Scientist: The target is eukaryotic translation initiation factor eIF1: MSIQNLNTFDPFADAIKSSEDDVQDGLVHVRIQQRNGRKTLTTVQGLSSEYDLKKIVRACKKEFACNGTVVEHPEYGEVLQLQGDQRENICQWLTKSGLVKPEQLKVHGF

The starting antibody Fv, numbered sequentially along each chain, is: VH: QVQLVQSGAEVKKPGASVKVSCKAFGYTFTNYNMHWVRQAPGQGLEWVGWIDLYILLTNYAQKFQGRVTMTRDTSISTAYMELSRLRSDDTAVYYCARDASRSRALDIWGQGTMVTVSS VL: DIQMTQSPSSVSASVGDRVTIACRASESVSSSLNWYQQRPGKAPQLLIYAASNLQSGVPSRFSGSGSGTDFTLTINSLQPEDFATYYCQQSREAPSTFGGGTKLEIK

In silico complex, binder last:
Amino acid sequence: MSIQNLNTFDPFADAIKSSEDDVQDGLVHVRIQQRNGRKTLTTVQGLSSEYDLKKIVRACKKEFACNGTVVEHPEYGEVLQLQGDQRENICQWLTKSGLVKPEQLKVHGF
Amino acid sequence: QVQLVQSGAEVKKPGASVKVSCKAFGYTFTNYNMHWVRQAPGQGLEWVGWIDLYILLTNYAQKFQGRVTMTRDTSISTAYMELSRLRSDDTAVYYCARDASRSRALDIWGQGTMVTVSS
Amino acid sequence: DIQMTQSPSSVSASVGDRVTIACRASESVSSSLNWYQQRPGKAPQLLIYAASNLQSGVPSRFSGSGSGTDFTLTINSLQPEDFATYYCQQSREAPSTFGGGTKLEIK
């Protein structure tokens, strides 16, 4: 009954099923990708383009002791990618830093 | 005001199914996740499962796998939990509770729905 | 699954007393530990989220501390309305799990 396997393989597949107006839905989407035999990845999509995501990744890598990078997505632009399940850490970091209001965060997967 | 309002109490016989509804007010329904938690009389809290209301992804506690289904109807801001093949030890108050996303703490709870399973 | 052990299971106290309630996880939950109050016949209410953050509207006599596996809820200067059952909950990973509860009774 669960659709977990389909959605956990491609964290962006669920965003494609959203309405065409979702590009400006005002949310920062936090997702995980978990694959058989592969490490979990955390992605953050929807951060304002005015922010320097490379500086954010650098800070997060130091604070969370994890690998991370910025990747380019054809539809969503720059997406923050962190190794491991960093959903809790990144949400806390983004809200404490003032970059994202708590009500803007949408955490997928549990 | 933000609130969750659940359907009324139910009395069921063993082997039947129950579907509990949970209607959200005062906030954007799909921006938050929903949990279901139950409490048998005189007992503690037990997590039943969770649903991502945006993408309809679910995760259920192992003891409920195959018997529980969580769904939603976004047009009326309502989540549902259906539990099948009921038995007497499913007698409990069933709560829906909103996930505060960043912390995954349950910041808004419904009033609870008593489900009694007896012959 | 992460097991949550809560102690004591009950405590008797007087108005004005200070009470501490412990919660221990079988493996680290980092700071993903939340506390709830449940008054008789009512739904639980969130008190503390992410180990130490006071939920809006909750009196400052409540506080939480800890990280990793060991957590504490403290209630300073008990009030009559604080006589209830308290639960901890880990929200680090599914299945989310609750402590067994601590019933706080008037002496």

Colleague: All structures and binding effects here are predictions from computer-generated interfaces, not measurements.

Scientist: Does the variant with VH p.Arg104Trp and VL p.Ala94Phe bind more poorly than our starting template?

Colleague: Yes, far more poorly, by prediction. VH Arg104 in CDR-H3 and VL Ala94 in CDR-L3 both rest against target Phe110. The variant has no reliable pose, but two added rings may crowd that spot.

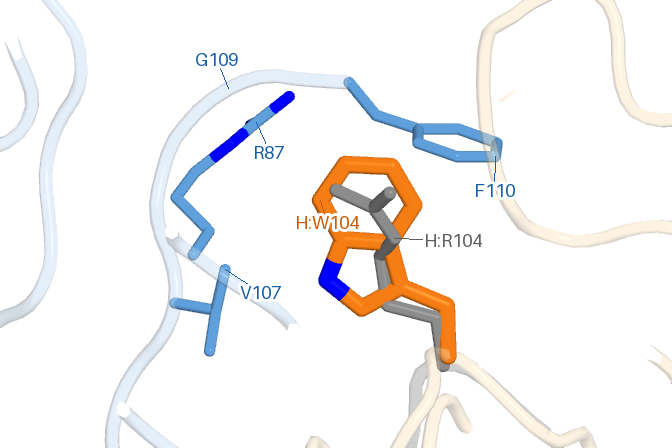
VH p.Arg104Trp overlaid on the template pose near target Arg87 and Phe110, with the old side chain gray, the new orange and the target blue. Dashes in these pictures mark polar contacts in a single prediction; the text counts only contacts that most of the models share.

Scientist: Is VH p.Tyr54Arg with VH p.Ile55Tyr an improvement or a regression?

Colleague: A large predicted regression. In CDR-H2, VH Tyr54 lies against target His29 and His108, and VH Ile55 grazes the latter. The replacements cannot be placed with confidence, so lost aromatic packing is only a possible cause.

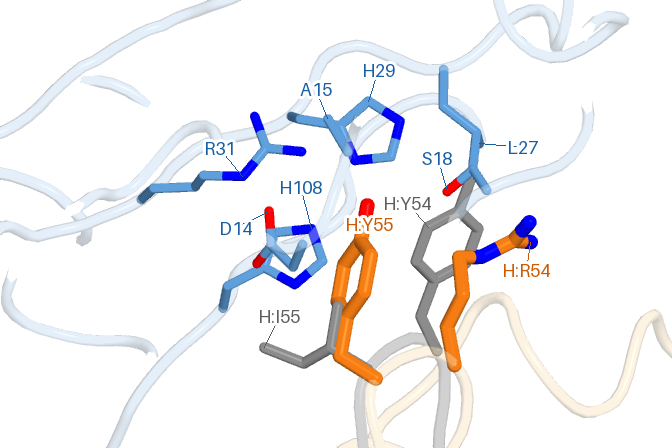
VH p.Tyr54Arg and p.Ile55Tyr on the template pose, near target His29 and His108.

Scientist: Would VH p.Leu53Asn with VH p.Tyr54Phe lose grip?

Colleague: Yes, the modelled grip loosens. VH Leu53 only brushes target Lys106, while VH position 54 keeps its ring but loses the hydroxyl. Without a dependable pose, the contacts leave this loss unexplained.

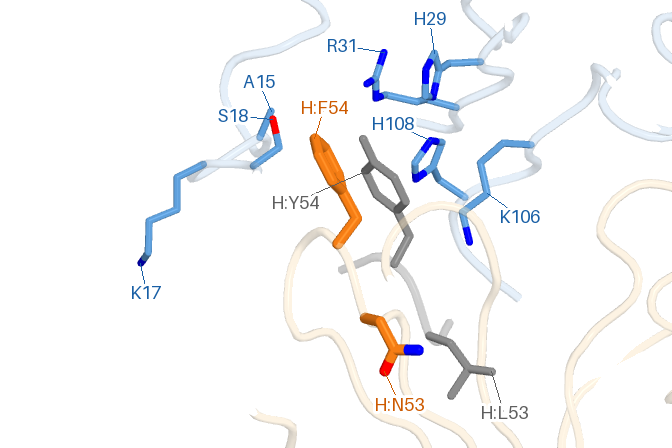
VH p.Leu53Asn and p.Tyr54Phe with target His29, Lys106 and His108.

Scientist: Is binding weaker with VH p.Asn31Ile and VL p.Ala94Leu?

Colleague: Yes, it is predicted to weaken. VH Asn31 in CDR-H1 meets target Leu27, and VL Ala94 meets target Phe110. Larger hydrophobic groups might seem to suit such partners, but they may not fit; their placement is uncertain.

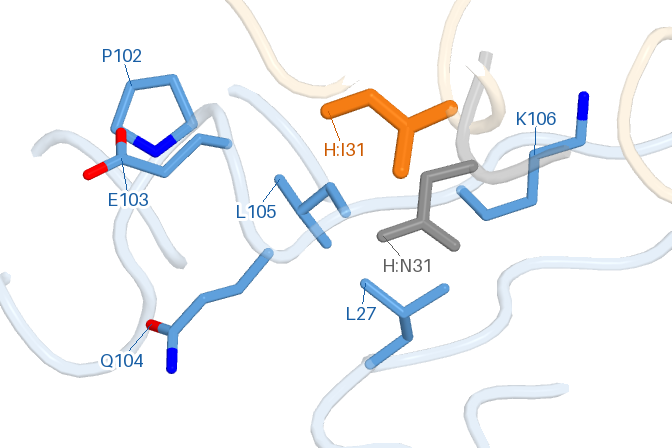
VH p.Asn31Ile with target Leu27 and Lys106.

Scientist: Is VH p.Arg104Asn with VL p.Arg92Ala a step forward or back?

Colleague: A step back in predicted binding, with no clear pose. It removes a positive charge near target Arg87, but also the arginines that contact target Phe110 and form a salt bridge to target Glu88, respectively. Those losses may outweigh any relief from repulsion.

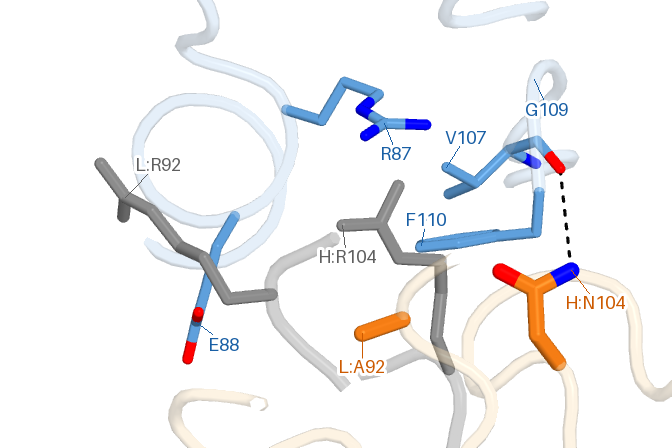
VH p.Arg104Asn and VL p.Arg92Ala with target Arg87, Glu88 and Phe110.

Scientist: Would VH p.Leu57Asn with VH p.Ser101Gly loosen the hold?

Colleague: No, the predicted hold tightens, and this becomes the template. VH position 57 loses a faint contact with target Gly109. VH position 101 trades a hydrogen bond to the target Leu105 backbone for a light touch on Val107. The salt bridge to target Glu88 passes from VL Arg92 to VH Arg104. Glycine may let CDR-H3 settle differently, though either mutation could be responsible.

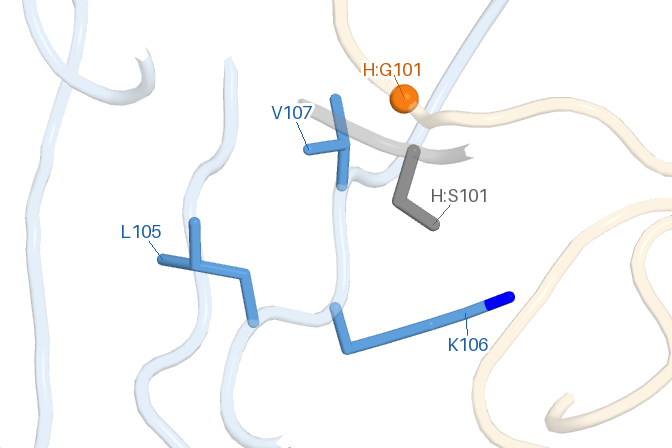
VH p.Ser101Gly with target Leu105, Lys106 and Val107.

Scientist: Does VH p.Asp52Trp with VL p.Glu93Val bind less well than this template?

Colleague: Yes, much less well in the prediction. VH Asp52 forms a salt bridge with target Lys106, while VL Glu93 skims target Phe110. No trustworthy pose emerges, but exchanging a small charged partner for a bulky ring is plausibly costly.

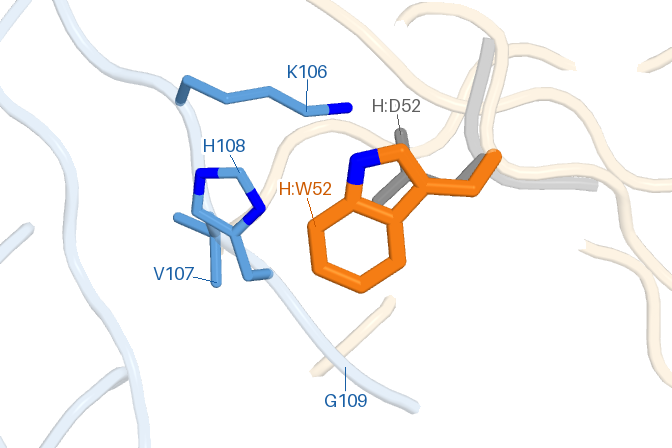
VH p.Asp52Trp on the template pose, near target Lys106 and His108.

Scientist: Is VH p.Thr30Ala with VH p.Gly101Thr a gain or a loss?

Colleague: Neither; predicted binding is on par, and the template stays. VH position 30 grazes target Lys106 either way. VH Thr101 sits more fully against target Val107, so there seems to be room for a small side chain.

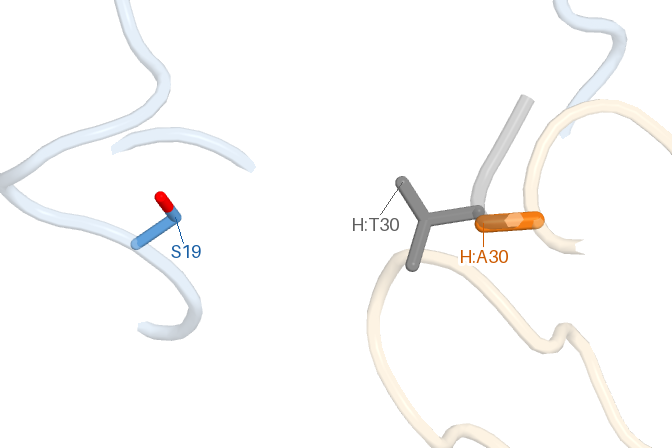
VH p.Thr30Ala with target Ser19.

Scientist: Would the grip slip with VH p.Ser103Phe and VH p.Arg104Glu?

Colleague: Yes, it is expected to slip sharply. VH Ser103 lightly touches target Glu88, and VH Arg104 pairs with that acid while lying against target Phe110. The new arrangement is unresolved, but glutamate could repel the acid and give up the packing.

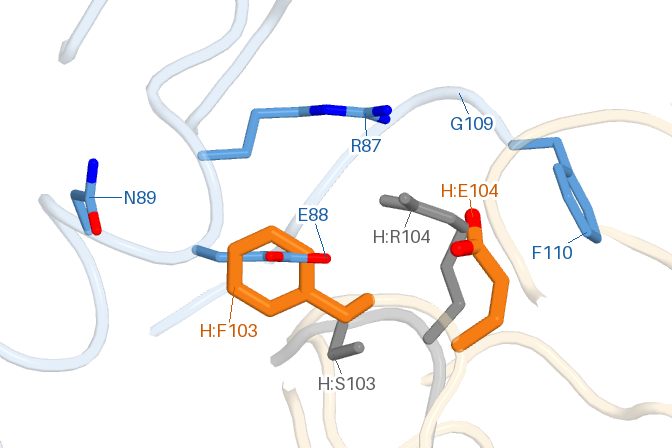
VH p.Ser103Phe and p.Arg104Glu on the template pose, near target Arg87, Glu88 and Phe110.

Scientist: Is VH p.Asn33Phe with VL p.Glu93Arg a poorer binder?

Colleague: Yes, far poorer as computed, with no settled pose. VH Asn33 hydrogen-bonds to target Lys106 and the Val107 backbone, which a phenylalanine side chain cannot do. VL Glu93 hardly reaches target Phe110, although reversing its charge may also matter.

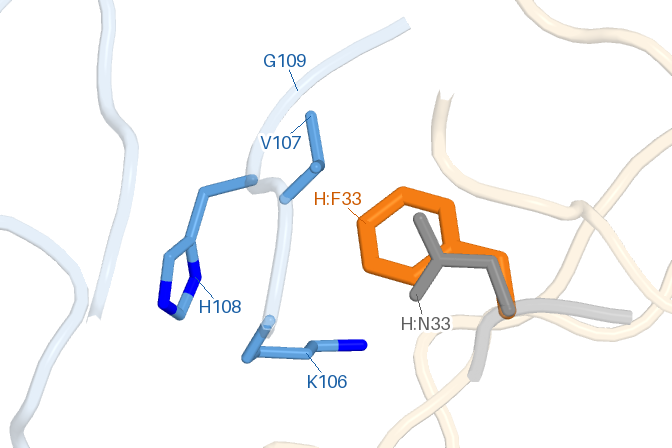
VH p.Asn33Phe on the template pose, near target Lys106 and Val107.

Scientist: Do VH p.Asn31Lys and VL p.Ser31Trp improve binding or set it back?

Colleague: They bring a large predicted setback. In this template VH Asn31 touches target Leu27 and hydrogen-bonds to the Glu103 backbone, while VL Ser31 in CDR-L1 brushes target Glu88. Neither replacement is reliably placed; both may be too large.

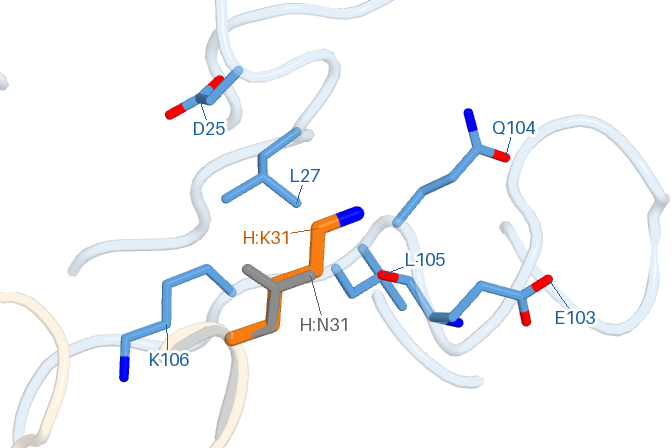
VH p.Asn31Lys on the template pose, near target Leu27 and Glu103.

Scientist: Would VH p.Asn33Tyr with VH p.Arg104Phe weaken the hold?

Colleague: Yes, the modelled hold weakens greatly. Rings replace both the hydrogen-bond partner of target Lys106 and Val107 and the arginine beside target Glu88 and Phe110. The pose is uncertain, but these sites seem ill suited to aromatic bulk.

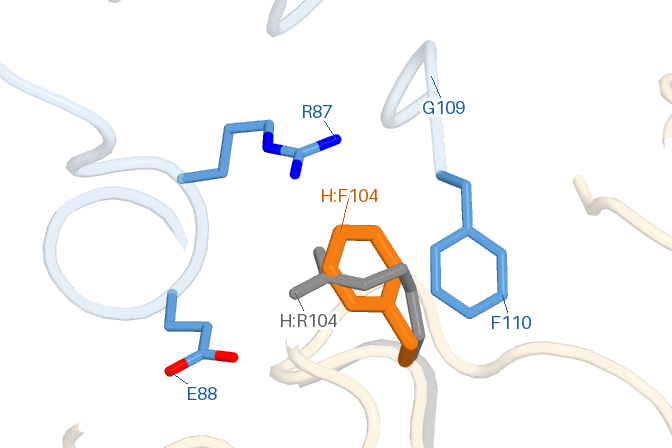
VH p.Arg104Phe on the template pose, near target Glu88 and Phe110.

Scientist: Does binding fall with VH p.Asn33Gln and VH p.His35Gly?

Colleague: Yes, predicted binding falls, and no firm pose results. Glutamine keeps the amide but may overreach target Lys106 and Val107. Glycine removes the VH His35 ring that lies against target Phe110, possibly leaving a cavity.

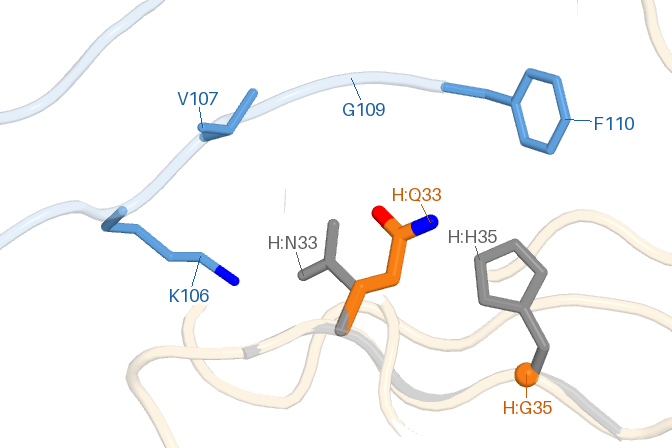
VH p.Asn33Gln and p.His35Gly on the template pose, near target Lys106, Val107 and Phe110.

Scientist: Is VH p.Ala100Asn with VL p.Arg92Lys an improvement or a regression?

Colleague: A predicted improvement, and both enter the template. VH position 100 has no stable target contact before or after, and VL position 92 still just grazes target Phe110. VH Tyr54 gains packing against target Leu27, while VH Arg104 and VL Ser32 lose their salt bridge and hydrogen bond to target Glu88. These contacts do not readily explain the gain.

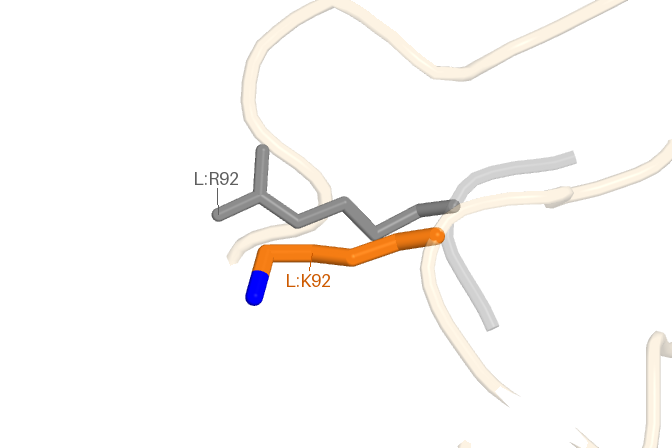
VL p.Arg92Lys, with no target residue near enough to draw.

Scientist: Would VH p.Asn33Phe with VH p.Gly101Tyr lose grip?

Colleague: Yes, a great deal, by prediction. VH position 33 again loses the amide that bonds to target Lys106 and Val107, and tyrosine replaces a glycine beside that valine. Crowding is plausible, though there is no dependable pose to confirm it.

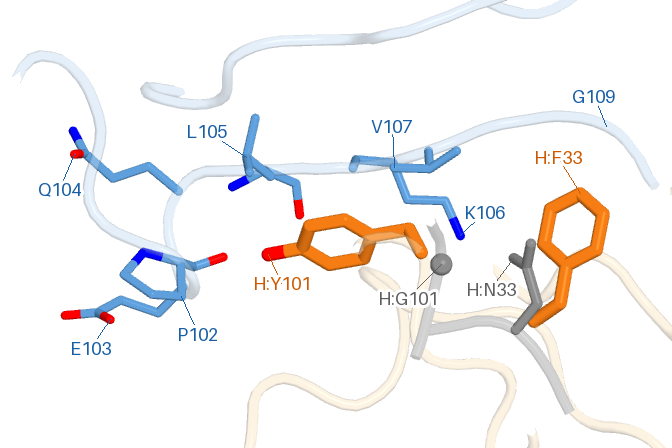
VH p.Asn33Phe and p.Gly101Tyr on the template pose, near target Leu105, Lys106 and Val107.

Scientist: Does VH p.Asn33Asp with VH p.Asn57Thr bind more poorly?

Colleague: No, it is predicted to bind more strongly and becomes the template. The pose shifts: VH position 33 leaves target Lys106 and Val107 to hydrogen-bond and pack with His108. VH position 57 loses a hydrogen bond to target Lys17 and has no steady partner.

VH Tyr32 gains a hydrogen bond and packing with target Lys106, while VH Asp52 gives up its bonds to target Lys106 and His108. VH Asn31 exchanges its bond to target Glu103 for contact with His29. The benefit may come from this whole rearrangement, and neither mutation can be credited alone.

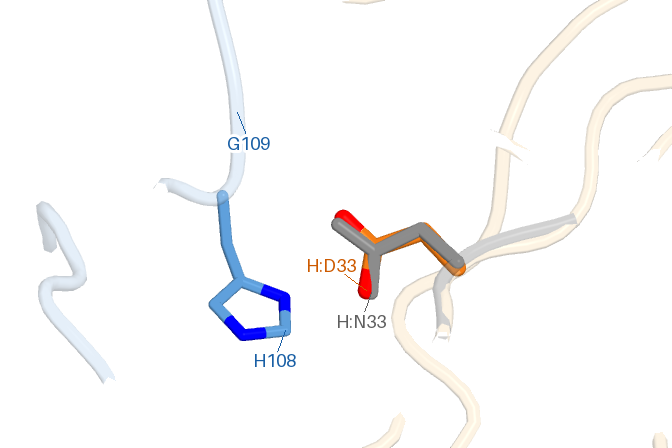
VH p.Asn33Asp with target His108 and Gly109, the old binder laid onto the new pose.

Scientist: Is VH p.Asp33Ser with VL p.Lys92Phe a gain or a loss?

Colleague: A predicted loss, so the template stays. VH Ser33 keeps the hydrogen bond to target His108 but not the packing, and VL Phe92, like the lysine, only skims target Phe110. Serine may be too small, though the VL mutation could contribute.

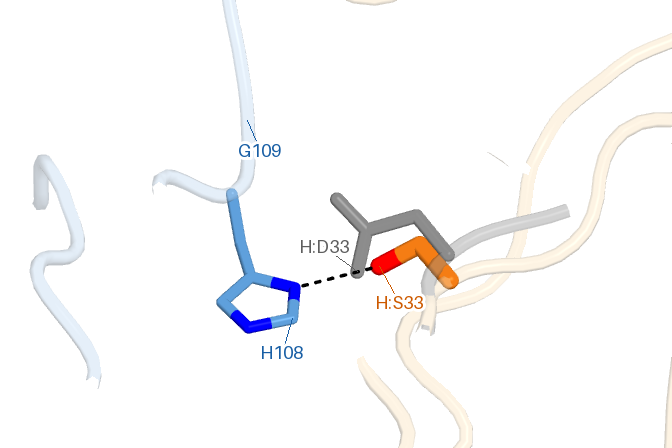
VH p.Asp33Ser with target His108 and Gly109.

Scientist: Which variant ranks highest overall?

Colleague: The one carrying VH p.Asn33Asp, p.Leu57Thr, p.Ala100Asn and p.Ser101Gly, plus VL p.Arg92Lys. It is predicted to bind far better than the start, with a confidently modelled interface: VH: QVQLVQSGAEVKKPGASVKVSCKAFGYTFTNYDMHWVRQAPGQGLEWVGWIDLYILTTNYAQKFQGRVTMTRDTSISTAYMELSRLRSDDTAVYYCARDNGRSRALDIWGQGTMVTVSS VL: DIQMTQSPSSVSASVGDRVTIACRASESVSSSLNWYQQRPGKAPQLLIYAASNLQSGVPSRFSGSGSGTDFTLTINSLQPEDFATYYCQQSKEAPSTFGGGTKLEIK

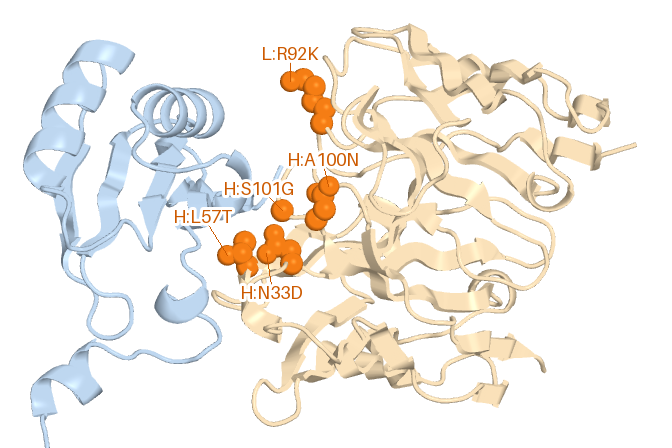
The whole final complex, with the target pale blue, the binder pale orange and side chains that differ from the start as orange spheres.

Scientist: What does this target want from a binder?

Colleague: The predictions favor a pocket around target Phe110, built from the rings of VH His35, Trp47 and Trp50 and the small VL Ala94 and Ser96. VH Arg104 completes it and hydrogen-bonds to the target Gly109 backbone. Despite nearby target Arg87, every variant replacing this arginine fares worse.

Along the target's strands, they favor compact polar residues supported by tyrosines. VH Asp33 bonds to target His108, VH Asp52 pairs with target Arg31, and VH Asn31 meets target Asp25, Leu27 and His29. VH Tyr32 holds target Lys106, and VH Tyr54 reaches target Tyr76 in a loop. A small residue suits VH position 101, where glycine bonds backbone to backbone with target Val107, whereas a salt bridge to target Glu88 appears dispensable.

Because the mutations come in pairs, rules for single positions remain inferences. Still, the predictions argue against aromatic bulk at VH positions 33, 52, 101 and 104, against enlarging VL Ala94, and against stripping side chains from the pocket around target Phe110.